Q: What is the target?

A: It is HypA, a hydrogenase maturation factor from Halobacteria. The site is a helix and a neighbouring strand, plus the residues just beyond each.

Q: The target sequence is: MHELSIASRLVDRALSAADEHDADDVEALAIDVGRAAHVNPDQLQFCLETAVDETIAADATIDIETVSPRARCDCGWDGEPDRLEETIAYAPDVRCPDCGKRAELVAGRECRLRSIEIPDANATEASS

The starting nanobody is: QVQLAETGGGLVQPGGARTLSCAASESLDYFPAMGWYRQAPGKPRELVAEISSSGTKTYGDSLKGRFTISRDNAANTVNLQMNNLAPEDTALYYCNAVAEALGVPLKYWGQGTQVTVSS

Co-folded model of the target and the binder:
């Protein structure tokens, strides 16, 4: 996976969403990085800082948070899978602890834009 | 652009009650979620209460059932009723609203209103 390509897509999504709300400034970007996404958070941070340059998000705080994986089983179990980090392969086989069948990984492989923050119009009038 | 205006802060005695109000510049139906956060000096900002557009309420763990959030669609406000206030409730209380565009949550914050509980 290429962190620059991911960063470009996340920033484009943030800018498009801000434009839909007629925002002319973005104060923060909140990013979730799944533990199973095979993305270096420090490299992604650098790429995001580059991608926001000369945009309305140029001065945004970039907050990257790692996200624990979550899986769901047809038997009704829903939780964090055991031993995900023991698998060297980047597509681990996830097993339900209740019934032993394969469970579906429903979180932990993605990088996503969790939210953006738009400055309070009253507060930003006071900034220098 | 969305604006949030908090009112209702001020000085209150221990055991007292106070209602905070947050007026939004857009209809409350515009926001999937609105709520209140607070920040005491030297501490991180924490959730106090949140109410969804469907009326689902979520409260912070430390409040012990003393606070109630509600929507007033006629006044276009989200209100926080605070009861049995103690000195540890002293904080700057922020209104928060969450909108959505193109699948992305957009978070808006008010400037905050101070609640001070004196002894």
């Amino acid at each position: 996976m290429h962190e620059l390509s991911i960063a470009s897509r996340l920033v484009d999504r943030a800018l498009s969403a801000a434009d839909e709300h007629d925002a002319d400034d973005v104060e923060a970007l909140a990013i979730d990085v799944g533990r199973a996404a095979h993305v270096n958070p420090d490299q992604l941070q650098f790429c995001l800082e580059t991608a926001v340059d000369e945009t309305i998000a140029a001065d945004a705080t970039i907050d990257i948070e790692t996200v624990s994986p979550r899986a769901r089983c047809d038997c009704g179990w829903d939780g964090e899978p055991d031993r995900l980090e023991e698998t060297i392969a980047y597509a681990p086989d996830v097993r339900c602890p209740d019934c032993g069948k394969r469970a579906e990984l429903v979180a932990g492989r993605e990088c996503r834009l969790r939210s953006i923050e738009i400055p309070d119009a009253n507060a930003t009038e006071a900034s220098s | 652009q969305v604006q949030l205006a908090e009112t209702g802060g001020g000085l209150v005695q221990p055991g007292g009650a106070r209602t905070l109000s947050c007026a939004a510049s857009e209809s409350l139906d515009y926001f999937p979620a609105m709520g209140w956060y607070r920040q005491a000096p030297g501490k991180p900002r924490e959730l106090v209460a949140e109410i969804s557009s469907s009326g689902t309420k979520t409260y912070g763990d430390s409040l012990k059932g003393r606070f109630t959030i509600s929507r007033d669609n006629a006044a276009n406000t989200v209100n926080l009723q605070m009861n049995n206030l103690a000195p540890e409730d002293t904080a700057l209380y922020y209104c928060n609203a969450v909108a959505e565009a193109l699948g992305v949550p957009l978070k808006y914050w008010g400037q905050g209103t101070q609640v001070t509980v004196s002894s």

How do they meet?

A: Mainly through the binder's CDR3, which lies against the target's R13–H21 helix and pairs with its strand at I116 and I118. Numbering is sequential along each chain rather than by antibody convention. Every structure and every gain, loss or tie here is computed, not measured.

Q: The first step is Y30F+L106V+K107H in the binder. Y30 has no steady contact, L106 rests on the target's A17, H21, I116 and I118, and K107 touches S115 and makes backbone hydrogen bonds with I116 and I118. Would this variant outcompete the template, meaning the best design so far?

A: No, it is predicted to lose. No reliable pose emerges, so contacts cannot single out a responsible replacement.

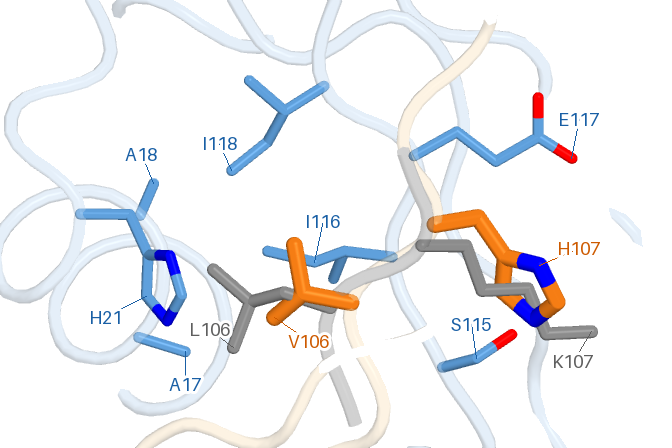
K107H and L106V near target H21, I116 and I118, with old side chains gray, new ones orange and target residues blue. In every panel, a dashed line is a polar contact in that particular model; the text counts only contacts that most of the models share.

Q: Next is Y30H+L106F+Y108S. Alongside L106, Y108 hydrogen-bonds to the target's H21 and leans on I118. Is this likely to hurt the interaction?

A: Yes, badly, by prediction, and the pose is uncertain. Phenylalanine may crowd the space between helix and strand while serine leaves I118 exposed, but neither is tested alone.

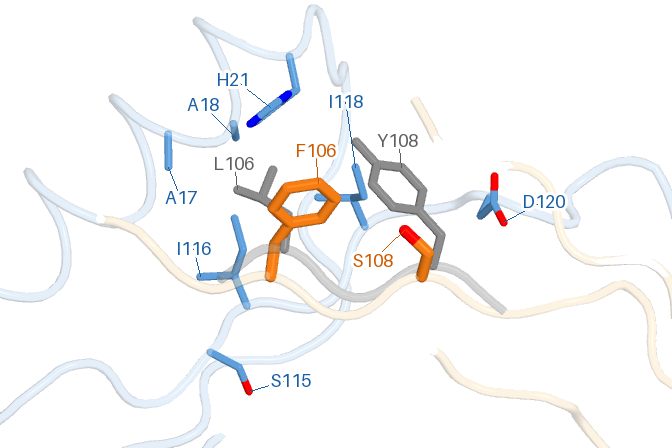
L106F and Y108S near target A17, H21, I116 and I118.

Q: How does L106V alone, shortening the side chain between helix and strand, affect recognition?

A: Predicted recognition looks essentially the same. Valine keeps the target's H21, I116 and I118 but loses A17, while binder V104 loses I116 and P105 loses R114. A smaller hydrophobic residue seems sufficient, so the first step's loss probably involves its other replacements.

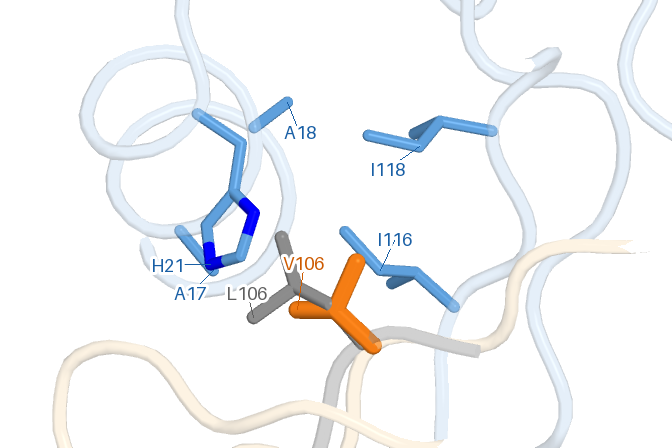
L106V near target A17, H21, I116 and I118.

Q: A99R+L106I+Y108L changes the same L106 and Y108, plus A99, which only grazes the target's H21. Would it improve our hit?

A: No, it is a lateral change in the predictions. All three new residues contact H21, with I106 also on I116 and I118, and L108 on I118. Packing may make up for the lost tyrosine hydrogen bond. The starting design remains the template.

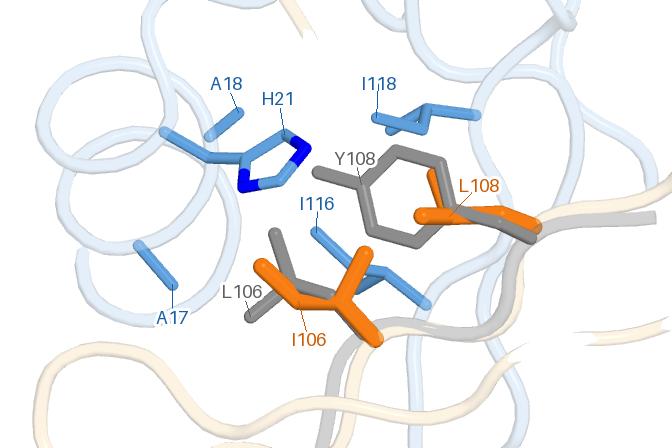
L106I and Y108L near target H21, I116 and I118.

Q: Y30G+G103R+Y108A replaces the unengaged Y30, a G103 that brushes the target's R13, and Y108 over H21 and I118. Stronger binder or weaker?

A: Much weaker, as modelled, with no dependable pose. Arginine near R13 could be repelled, and alanine offers I118 little cover, but both are guesses.

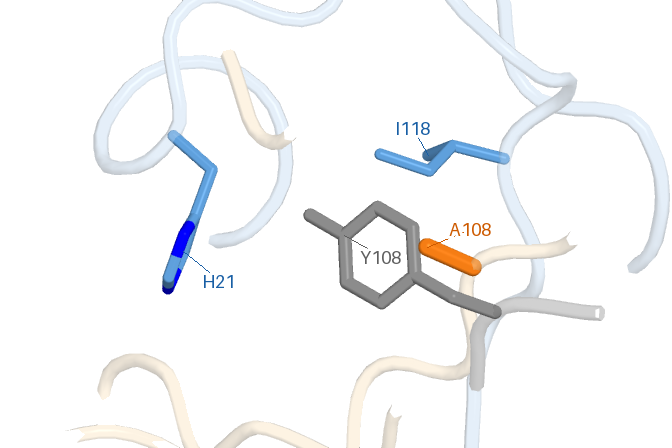
Y108A near target H21 and I118.

Q: In Y30I+A101N, Y30 again has no stable partner, while A101 sits against the target's A17 and E20. Affinity-enhancing or affinity-reducing?

A: It is expected to be strongly reducing, and the binder finds no convincing placement. Asparagine may fit poorly so close to the helix, though Y30I could also contribute.

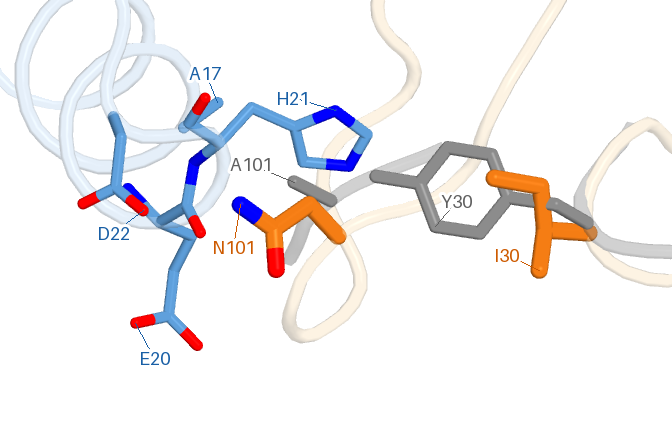
A101N and Y30I, laid onto the template's pose, near target A17, E20, H21 and D22.

Q: Now P105L+Y108T. P105 touches the target's R114 and S115 and bonds to the I116 backbone, while Y108 holds H21 and I118. Would this outcompete the template?

A: Yes, by a wide predicted margin, and it becomes the template. L105 adds a backbone hydrogen bond to R114, plausibly because leucine has the amide hydrogen that proline lacks. T108 contacts D120 instead. The binder's N-terminus also docks, with Q1 bonding to H21 and V2 to A121 through their backbones, perhaps using room that tyrosine vacates. The two replacements share the credit.

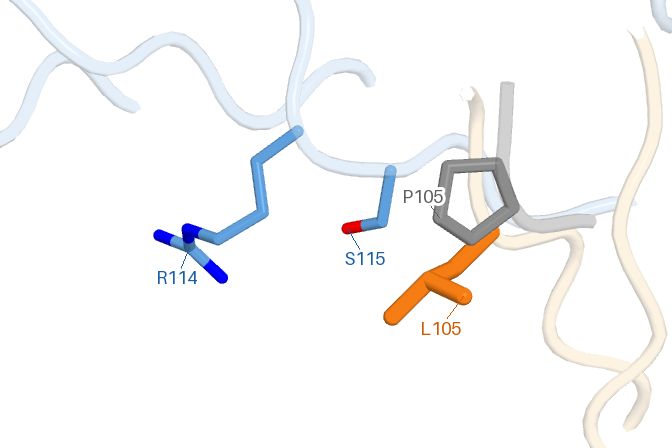
P105L near target R114 and S115.

Q: L106V returns on this template, where L106 still touches the target's A17, H21, I116 and I118. Is it likely to hurt?

A: No, it is predicted to help, and it is carried forward. Valine again gives up A17. Binder L4 now bonds to D120, K107 meets E117 and T108 reaches I118, although Y30 loses a hydrogen bond to H21 and V104 leaves I116. Valine suits strands and may let this one settle closer. A replacement's value can evidently depend on its neighbours.

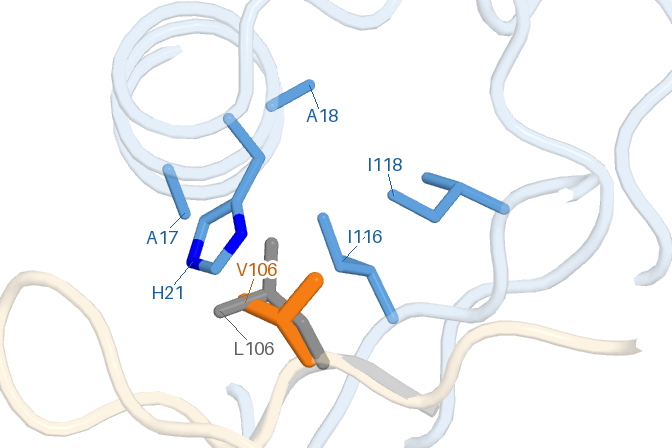
L106V in the updated template, near target A17, H21, I116 and I118.

Q: What does P32L+K57T+T108I do to recognition? P32 in CDR1 and K57 in CDR2 have no lasting contacts, and T108 lies on the target's I118 and D120.

A: Predicted recognition improves, making this the template. L32 and T57 stay off the target, and I108 keeps both partners. Binder Q1 gains D22 but loses H21, P119 and D120. Isoleucine is branched like threonine but more hydrophobic, which may suit I118, though indirect help from the other two is possible.

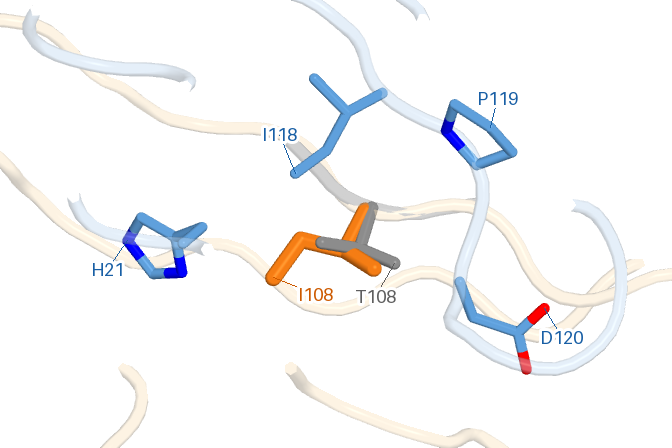
T108I near target H21, I118, P119 and D120.

Q: V106P+I108Y replaces both residues covering the target's I118, with V106 also on H21 and I116, and I108 on D120. Would it improve our hit?

A: No, it is a large predicted setback, without a trustworthy pose. Proline could distort the paired strand, and tyrosine adds bulk, but their effects cannot be separated.

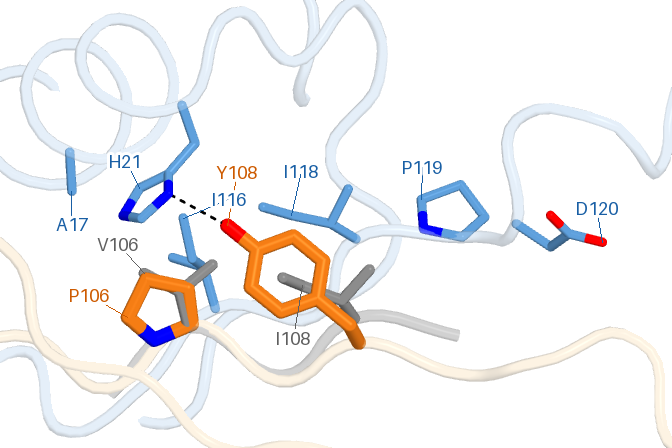
V106P and I108Y near target H21, I116, I118 and D120.

Q: Consider D29S+V104T+I108Y. D29 has no steady partner, V104 touches the target's R13, L113 and S115, and I108 covers I118 and D120. Stronger or weaker?

A: Far weaker, by prediction. S29 stays unengaged and T104 loses R13. Y108 bonds to H21, but the binder's V2–A121 and L4–D120 hydrogen bonds disappear. The ring may displace the N-terminus, and a more polar residue at 104 may add to the cost.

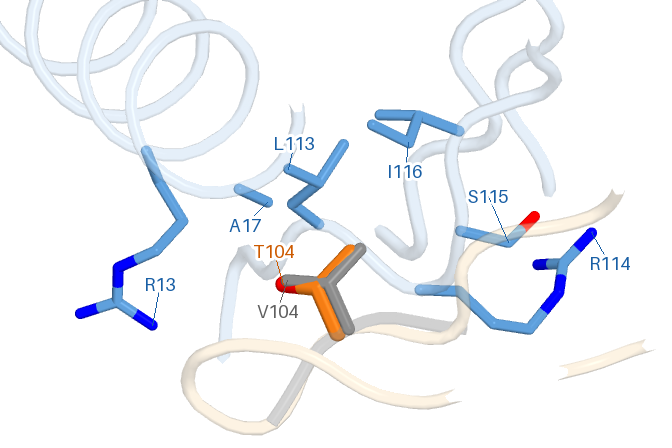
V104T near target R13, L113 and S115.

Q: Then A101S+L105F+K107Q. A101 meets the target's A17 and E20, while L105 and K107 pair with its strand and touch S115 and E117 respectively. Enhancing or reducing?

A: Expected to be reducing. The strand contacts persist and S101 adds hydrogen bonds to E20 and H21, so the contacts do not explain the loss. Removing a positive charge beside E117, or burying a hydroxyl, might be responsible.

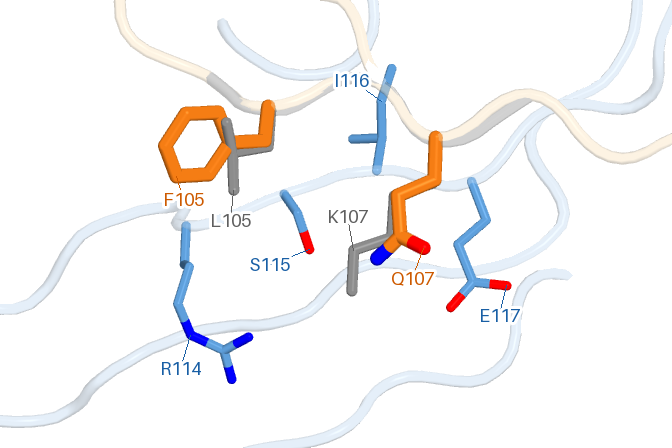
K107Q and L105F near target R114, S115, I116 and E117.

Q: In Y30F+L105K+I108Y, Y30 now rests on the target's H21, L105 pairs with R114 and I116, and I108 sits on I118 and D120. Would it outcompete the template?

A: No, it is predicted to lose heavily. F30 and K105 keep their predecessors' contacts. Y108 bonds to H21 again, while binder Q1 and V2 release A121 and Q111 leaves A123. Tyrosine is a suspect, and lysine near R114 may add repulsion.

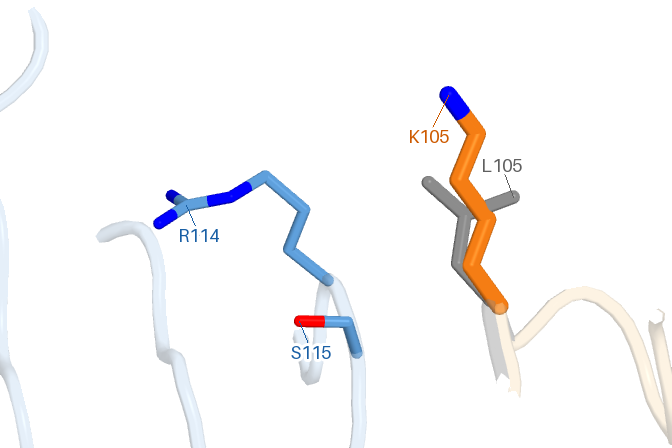
L105K near target R114 and S115.

Q: L105Q alone changes the side chain touching the target's S115. Is it likely to hurt?

A: No, the modelled interaction stays about the same, and the template keeps leucine. Glutamine retains S115 and the backbone bonds to R114 and I116, suggesting that this position works mainly through its backbone.

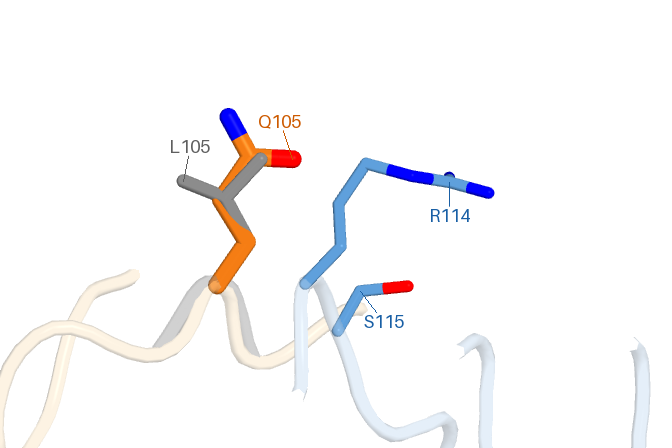
L105Q near target R114 and S115.

Q: How does Y30F+A99S+I108Y affect recognition? Y30 contacts the target's H21, A99 skims it, and I108 covers I118 and D120.

A: Predicted recognition suffers. F30 and S99 sit much as before, and Y108 trades D120 for a hydrogen bond to H21. Despite a few new contacts, including binder E100 with H21, Q1 and V2 again lose A121. That recurring pattern implicates tyrosine, although I108Y is never tested alone.

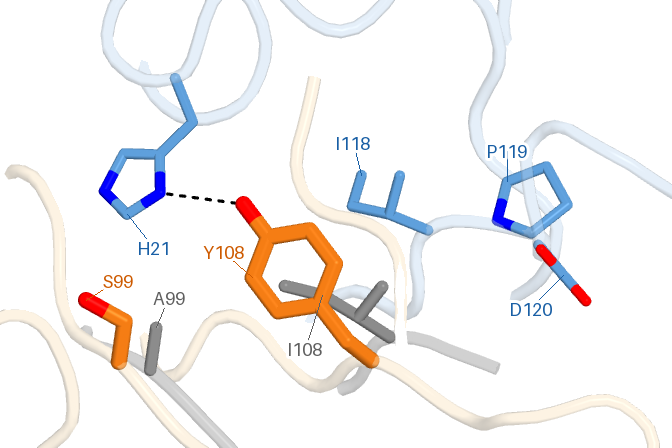
I108Y and A99S near target H21, I118, P119 and D120.

Q: Which design is best overall?

A: The template carrying P32L+K57T+P105L+L106V+Y108I relative to the start. It is predicted to bind far better, with a confidently modelled interface.

Its sequence is: QVQLAETGGGLVQPGGARTLSCAASESLDYFLAMGWYRQAPGKPRELVAEISSSGTTTYGDSLKGRFTISRDNAANTVNLQMNNLAPEDTALYYCNAVAEALGVLVKIWGQGTQVTVSS

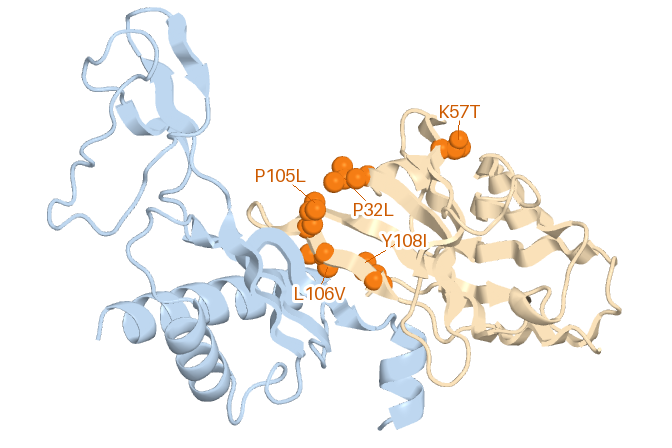
The whole final complex, with the target pale blue, the binder pale orange and side chains that differ from the start as orange spheres.

Q: What does this target want from a binder?

A: The predictions favor backbone pairing from binder positions 105, 107 and 109 along the target's R114 to D120. Position 105 appears to need a free backbone amide, with leucine and glutamine serving equally. They favor compact hydrophobic side chains over the target's I116 and I118, namely valine at 106 and isoleucine at 108, which seems to leave room for the binder's N-terminus at D120 and A121.

The best design also keeps A101, L102 and V104 against the helix, Y30 on H21, and K107 and W109 beside E117, though none is tested individually. The things to avoid, all inferred from combined replacements, are proline in the paired strand, an aromatic ring at 106, polar residues at 101 or 104, and either very small side chains or a return to tyrosine at 108.